Interviewer: Which surface of the target does the binder cover?

Designer: A helical stretch and a neighbouring strand of a PKD domain-containing protein from an unclassified Flavobacterium. Every structure here, and every gain, loss or tie, is computed rather than measured.

Interviewer: The target sequence is: MKKIATFIILGVVFFMTNSCGKDVEESIIDCLGETALASVKYAADPANPKKINFTYQYDGKGTLHSVKWTFGDGKTETVNGNTVSHIYETAGGYSAEGDAVVSINKSQCTLIHKKGVTVE

The starting nanobody is: EVQLAESGGGLVEPGGSLRLSCAASGRTSGILAMGWGRQAPGKQRELVATITIDGTIYYVDSVKGRFTISRDNAKNTVYLQMNSLKPEDTAVYYCNAATLISPNVYRVSWGQGTQVTVSS

Modelled complex:
Amino acid sequence: MKKIATFIILGVVFFMTNSCGKDVEESIIDCLGETALASVKYAADPANPKKINFTYQYDGKGTLHSVKWTFGDGKTETVNGNTVSHIYETAGGYSAEGDAVVSINKSQCTLIHKKGVTVE
Amino acid sequence: EVQLAESGGGLVEPGGSLRLSCAASGRTSGILAMGWGRQAPGKQRELVATITIDGTIYYVDSVKGRFTISRDNAKNTVYLQMNSLKPEDTAVYYCNAATLISPNVYRVSWGQGTQVTVSS
């Protein structure tokens, strides 16, 4: 998708061809910009220290559709919102990951954020 | 998957320079852009600089003329040369990469971050 804008033979072509090449580069910049507006947060559940409540925080202008969570203990879960709860069987340090599907303009981005989690 | 490893952060006096490096490893085929974001304490993350495989470069306005992004294609490594550093540049700097999954669908990943502190 890095190709130079192709001339379309007919009347409105000039505007469209400029947009085509520029759209790809703008889509890449948009996705990179949106990743800067996202992060993973967590807190242990007050009643169960092995239950971790994760939040994928997204403050960008796009639409968050889903988050695939990888909890670092070999388990995963995909949710259609920005929060999930997960119970770890063993205390320890884990690297959790949220892979959020976000749409912005004409682009769909998967925004990957990791967070170190200490479970008591 | 793409793994990103940042280095080169540190403490520097105002007016000084630092050079950040980010090496990409893993499934690096399909990377269309690499770049840098930053997050200062209490602030929203912002995109700082991006370089696409076509050589298009983006900078946020606050760093133009002071920061230079470059790429070593042979090493899958991107650099951020930061000159004329100001206290306002104090932040955790994150490397990021955009990979094309399908037309207009990008997977965006980033590293763990490296601290840059500008203090007299």

Numbering runs sequentially along each chain, without an antibody scheme, and replacements are always in the binder. Does changing threonine 56 to alanine, alanine 98 to leucine and arginine 107 to histidine leave binding unchanged?

Designer: No, predicted binding goes up, and all three are kept. In CDR3, Leu98 reaches the target's Ile28 as well as its Leu32, plausibly covering the hydrophobic helix better. His107 still lies against target Thr110 and Ile112 but lacks arginine's salt bridge to Asp99. In CDR2, Ala56 loses a hydrogen bond to target Glu25. The pose shifts, and no single replacement can take the credit.

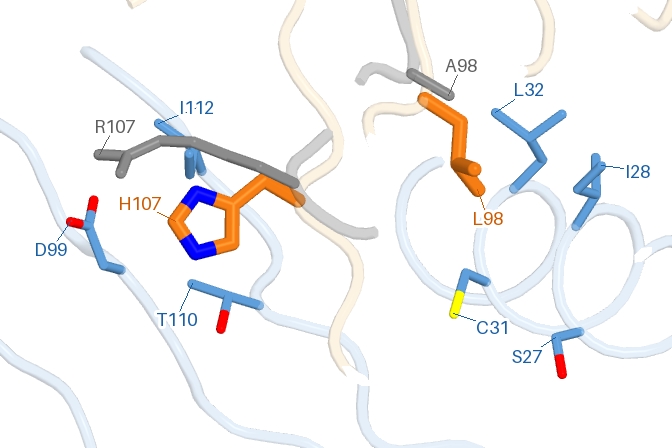
Arginine 107 to histidine and alanine 98 to leucine, with old side chains gray, new ones orange, and target residues including Ile28, Leu32 and Ile112 blue. Here and below, any dashes link polar atoms that lie close in one sampled model; the text follows the consensus of the predictions, so the two can differ.

Interviewer: Predict how leucine 98 to phenylalanine, valine 108 to isoleucine and serine 109 to asparagine affect complex formation.

Designer: It is predicted to be disfavoured, so they are dropped. Phe98 gains contact with target Cys31, but Ile108 loses that residue and the backbone hydrogen bonds to target Thr110 and Ile112. Asn109 has no lasting contact. Extra bulk may pry CDR3 off the target strand.

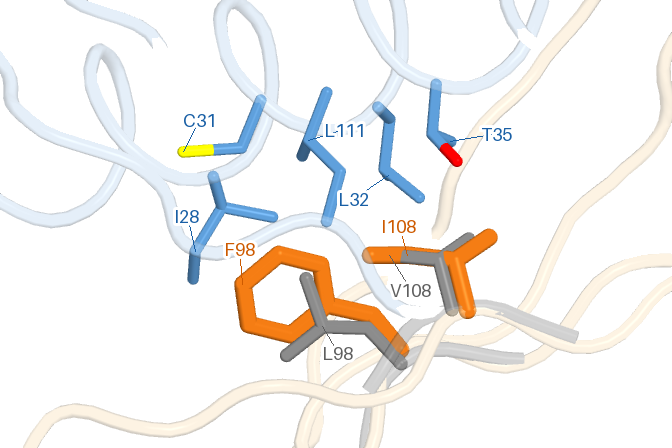
Valine 108 to isoleucine and leucine 98 to phenylalanine near target Cys31 and Thr35, with the old binder laid onto the new pose.

Interviewer: Do leucine 32 to isoleucine, tyrosine 106 to proline and serine 109 to arginine give stronger binding than the best design so far?

Designer: No, predicted binding weakens sharply, and no reliable pose emerges. The binder's Leu32, in CDR1, previously touches target Ile28, while Tyr106 pairs its backbone with target Gln108 and Thr110. Proline lacks an amide hydrogen, which could break that pairing.

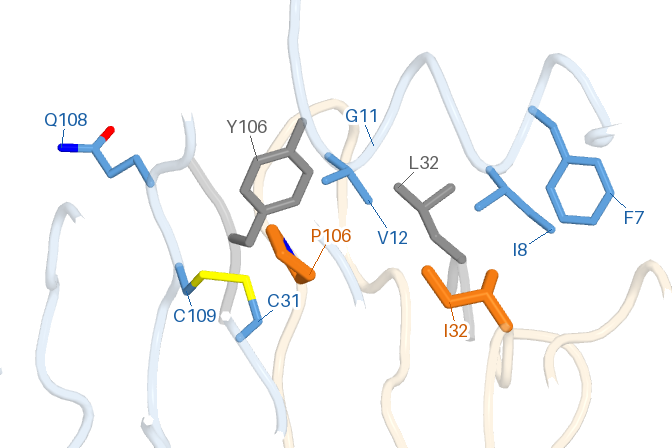
Tyrosine 106 to proline and leucine 32 to isoleucine, with target Cys31, Gln108 and Cys109.

Interviewer: Is binding unchanged by leucine 98 to phenylalanine, asparagine 104 to glutamine and valine 108 to tyrosine?

Designer: No, modelled binding falls steeply, and the binder's placement becomes uncertain. Val108 sits against target Cys31 and Thr35, where a tyrosine ring may not fit, though the other replacements could contribute.

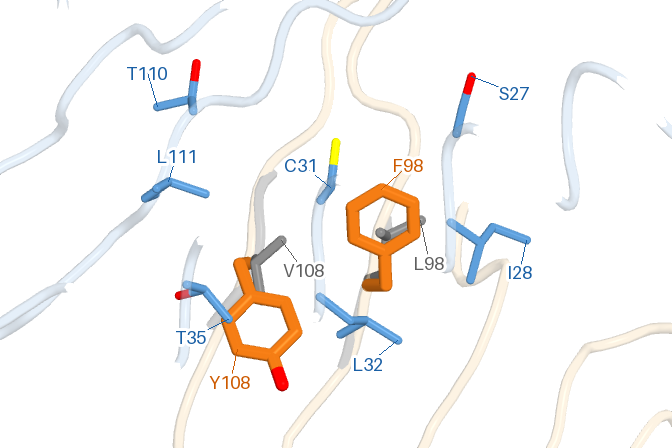
Valine 108 to tyrosine and leucine 98 to phenylalanine, laid onto the earlier pose near target Cys31, Leu32 and Thr35.

Interviewer: What do you predict for complex formation with alanine 56 to serine, valine 105 to aspartate and histidine 107 to lysine?

Designer: It is predicted to be strongly disfavoured. Two new charges flank Tyr106 in the strand-pairing part of CDR3, but without a dependable pose, contacts cannot explain the loss.

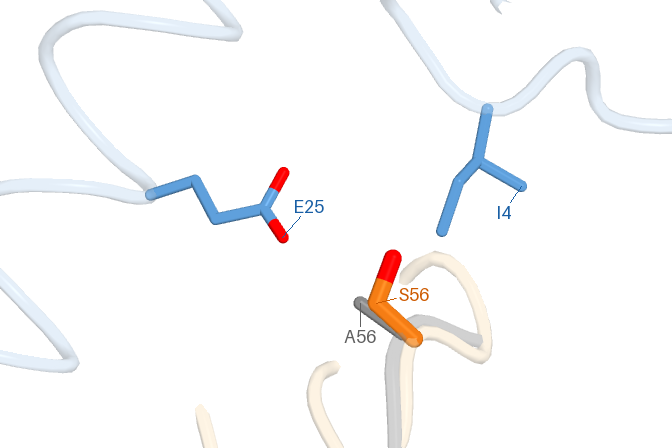
Alanine 56 to serine, laid onto the earlier pose with target Ile4 and Glu25.

Interviewer: Do alanine 33 to isoleucine and leucine 98 to methionine strengthen binding?

Designer: No, expected binding is much weaker, with no trustworthy pose. Ala33 in CDR1 grazes target Ile28, which Leu98 also touches. Isoleucine may crowd that spot, and flexible methionine may fit it less well.

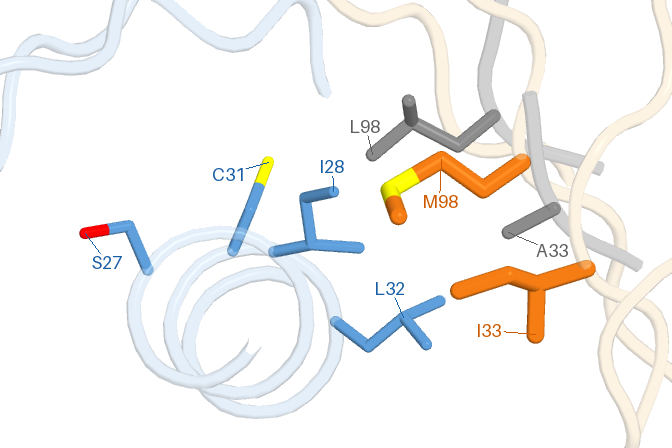
Leucine 98 to methionine and alanine 33 to isoleucine, with target Ile28 and Leu32.

Interviewer: Do alanine 33 to phenylalanine, asparagine 104 to glutamine and tyrosine 106 to phenylalanine leave binding as it is?

Designer: No, predicted binding drops greatly, and the pose is unresolved. A ring at 33 could crowd the target helix, and position 106 loses its hydroxyl near target Ser27. Neither effect can be separated from lengthening Asn104, whose backbone bonds to target Gln108.

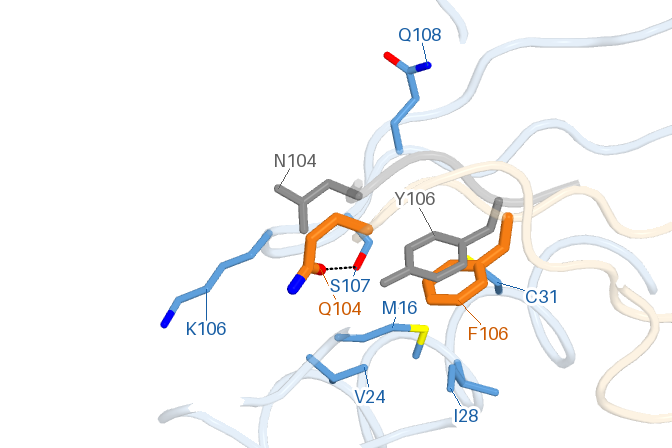
Tyrosine 106 to phenylalanine and asparagine 104 to glutamine, with target Cys31, Ser107 and Gln108.

Interviewer: Predict the effect on the complex of alanine 33 to tyrosine, tyrosine 106 to leucine and valine 108 to glycine.

Designer: Its formation is predicted to be heavily disfavoured. Tyr33 reaches target Leu32 in a shifted pose, but Leu106 loses the backbone bond to target Gln108. Gly108 loses the one to target Thr110, along with valine's helix contacts. These side chains probably help hold the paired backbone in place.

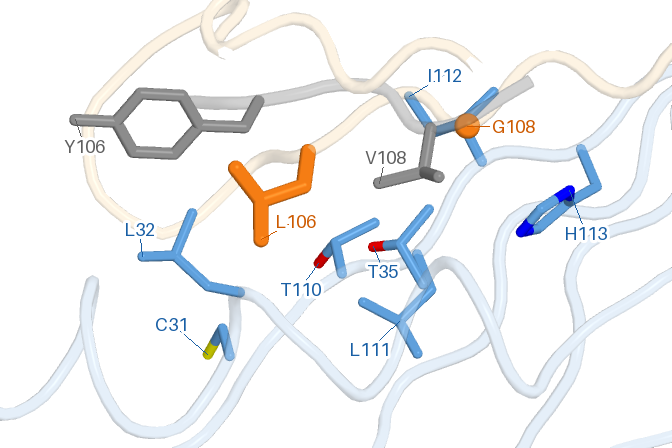
Tyrosine 106 to leucine and valine 108 to glycine near target Cys31 and Thr110, with the old binder laid onto the new pose.

Interviewer: Do alanine 56 to threonine and valine 105 to asparagine bring stronger binding than the best design so far, still the first variant?

Designer: Yes, stronger binding is predicted, and both carry forward. The restored Thr56 only brushes target Glu25, and Asn105 lightly touches target Gln108 and Thr110. Polar groups may suit those neighbours, but such faint contacts do not explain the gain.

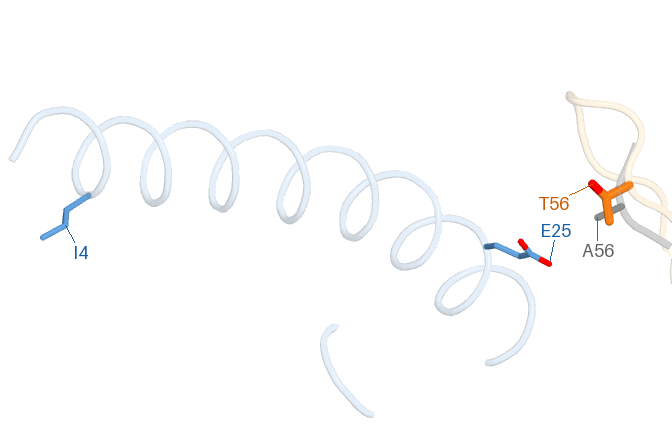
Alanine 56 to threonine, with target Ile4 and Glu25.

Interviewer: Does binding stay the same with threonine 99 to valine and proline 103 to valine?

Designer: No, computed binding rises, and both stay. Neither CDR3 position has a lasting target contact before or after. The pose shifts, so an effect on loop shape is possible.

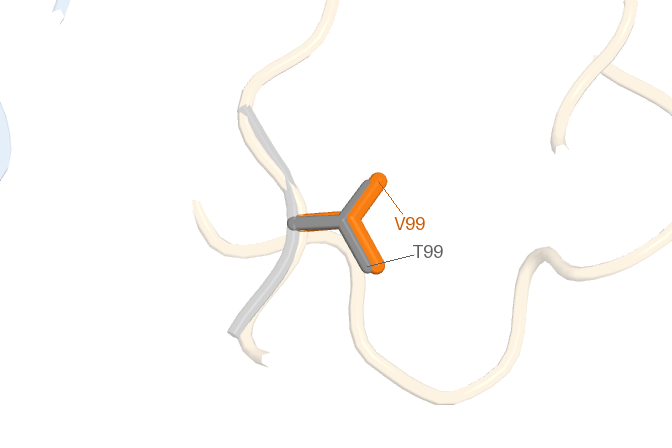
Threonine 99 to valine, with the old binder laid onto the new pose and no target residue close enough to draw.

Interviewer: How does complex formation respond to aspartate 54 to leucine, tyrosine 58 to histidine and leucine 98 to glycine?

Designer: It is predicted to be far less favourable. In CDR2, Leu54 moves from target Met16 to Glu25, while His58 loses tyrosine's hydrogen bond to target Glu25 and its contact with Ile29. Gly98 hardly reaches target Ile28 and Leu32. Poorer coverage of the hydrophobic helix is a likely cause.

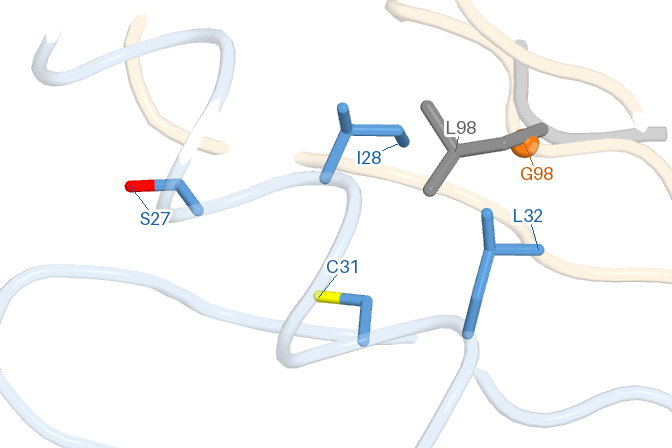
Leucine 98 to glycine, with target Ile28, Cys31 and Leu32.

Interviewer: Is binding stronger with asparagine 104 to glutamine, histidine 107 to tyrosine and valine 108 to tyrosine?

Designer: No, it is predicted to be far weaker, with no credible placement. All three original residues line the target strand. Crowding at 108 is again plausible, but both variants with Tyr108 also carry Gln104.

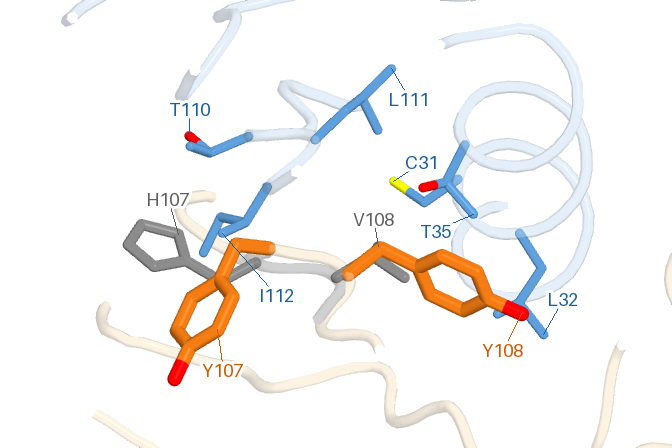
Valine 108 to tyrosine and histidine 107 to tyrosine, laid onto the earlier pose near target Thr35, Thr110 and Ile112.

Interviewer: Do glycine 30 to asparagine and asparagine 105 to valine leave binding unchanged?

Designer: Yes, predicted binding is about the same, so the best design so far stands. Position 30 in CDR1 has no steady contact, and either residue at 105 just skims target Gln108, suggesting both are tolerated.

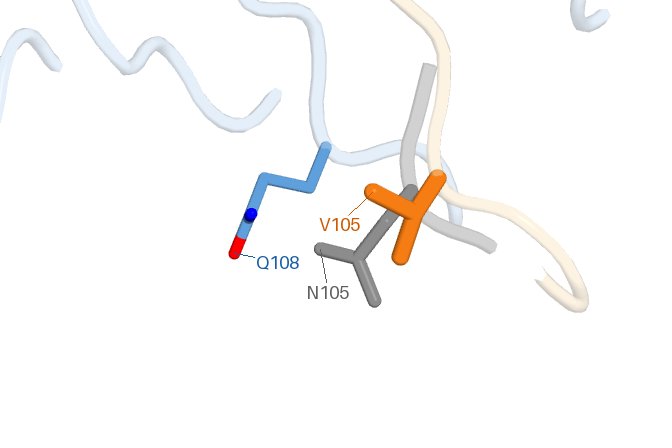
Asparagine 105 to valine beside target Gln108.

Interviewer: Predict complex formation after tyrosine 106 to leucine and valine 108 to serine.

Designer: It is predicted to be strongly disfavoured. Leu106 gives up packing against target Ser27, Cys31 and Ser107, and the backbone bonds to target Gln108 disappear. Ser108 keeps its backbone pairing and hydrogen-bonds to target Thr35 and the Cys31 backbone, which apparently cannot compensate.

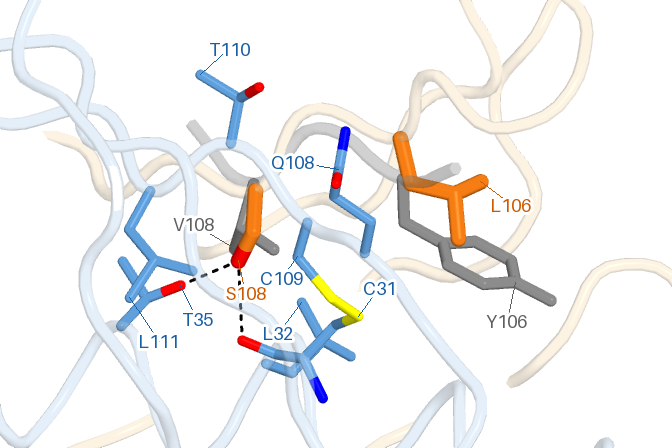
Valine 108 to serine and tyrosine 106 to leucine, with target Cys31, Thr35 and Gln108.

Interviewer: Do aspartate 54 to alanine, isoleucine 101 to valine and serine 102 to alanine improve on the best design so far?

Designer: Yes, modelled binding strengthens, and all three are kept. Ala54 leaves target Met16 and grazes Glu25, so removing its charge may ease repulsion. Positions 101 and 102 still lack steady contacts, but the pose shifts, bringing Gln44 against target Leu37 and Asn105 against target Gln108. Each replacement's share is unknown.

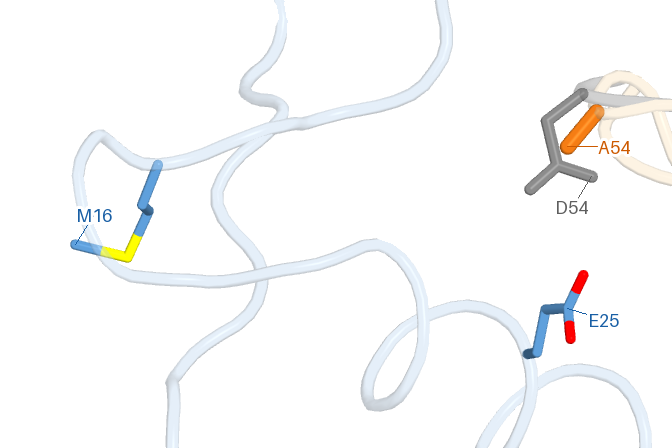
Aspartate 54 to alanine, with target Met16 and Glu25.

Interviewer: Is binding unaffected by alanine 33 to glycine and histidine 107 to lysine?

Designer: No, predicted binding goes down sharply, and neither is kept. Gly33 loses contact with target Ile28, while Lys107 keeps target Thr110 but loses Ile112. Less hydrophobic packing may be responsible, and Tyr58 also loses its hydrogen bond to target Glu25.

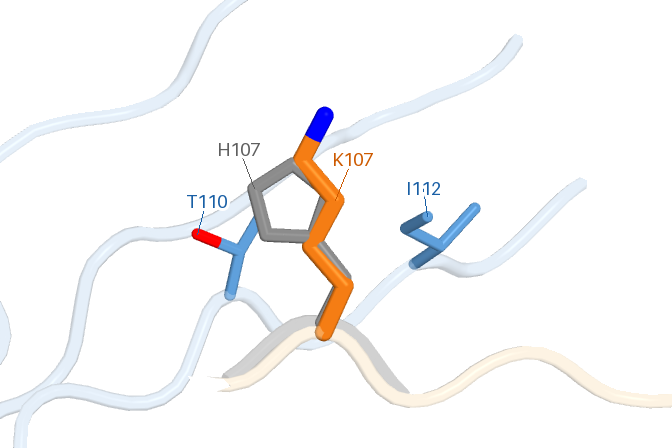
Histidine 107 to lysine, with target Thr110 and Ile112.

Interviewer: Which design is best overall?

Designer: The one combining Ala54, Leu98, Val99, Val101, Ala102, Val103, Asn105 and His107. It is predicted to bind far better than the start, with a confidently modelled interface.

Its sequence is: EVQLAESGGGLVEPGGSLRLSCAASGRTSGILAMGWGRQAPGKQRELVATITIAGTIYYVDSVKGRFTISRDNAKNTVYLQMNSLKPEDTAVYYCNALVLVAVNNYHVSWGQGTQVTVSS

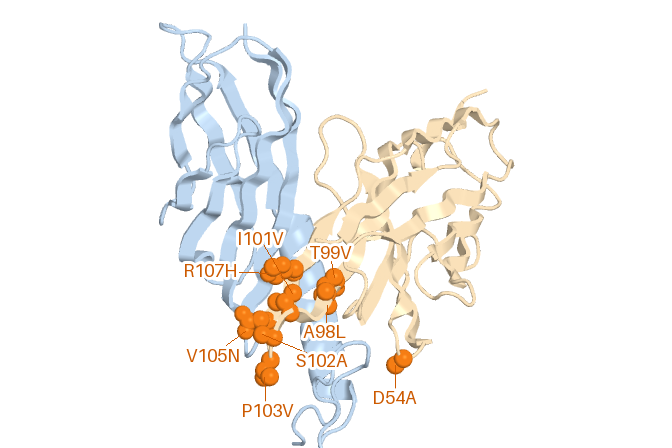
The final complex, with the target pale blue, the binder pale orange and side chains that differ from the start as orange spheres.

Interviewer: What does this target want from a binder?

Designer: The predictions favour a CDR3 that pairs with the strand while packing against the helix. Binder Asn104, Tyr106 and Val108 make backbone bonds to target Gln108, Thr110 and Ile112. Tyrosine suits 106, touching target Cys31 and hydrogen-bonding to Ser27. Compact, hydrophobic valine suits 108, and His107 lies over target Thr110 and Ile112.

On the helix, they favour leucine at 98 over target Ile28 and Leu32, with small Ala33 alongside. Near target Glu25, they favour hydrogen bonds from Thr56 and Tyr58 and a small, neutral residue at 54. Framework Leu47 and Trp110 extend the cover to target Ala36 and Thr35.

They discourage larger or smaller side chains at 33 and 108, replacing Tyr106, glutamine at 104, lysine at 107, and phenylalanine, methionine or glycine at 98. Because every variant combines replacements, each of these preferences remains an inference.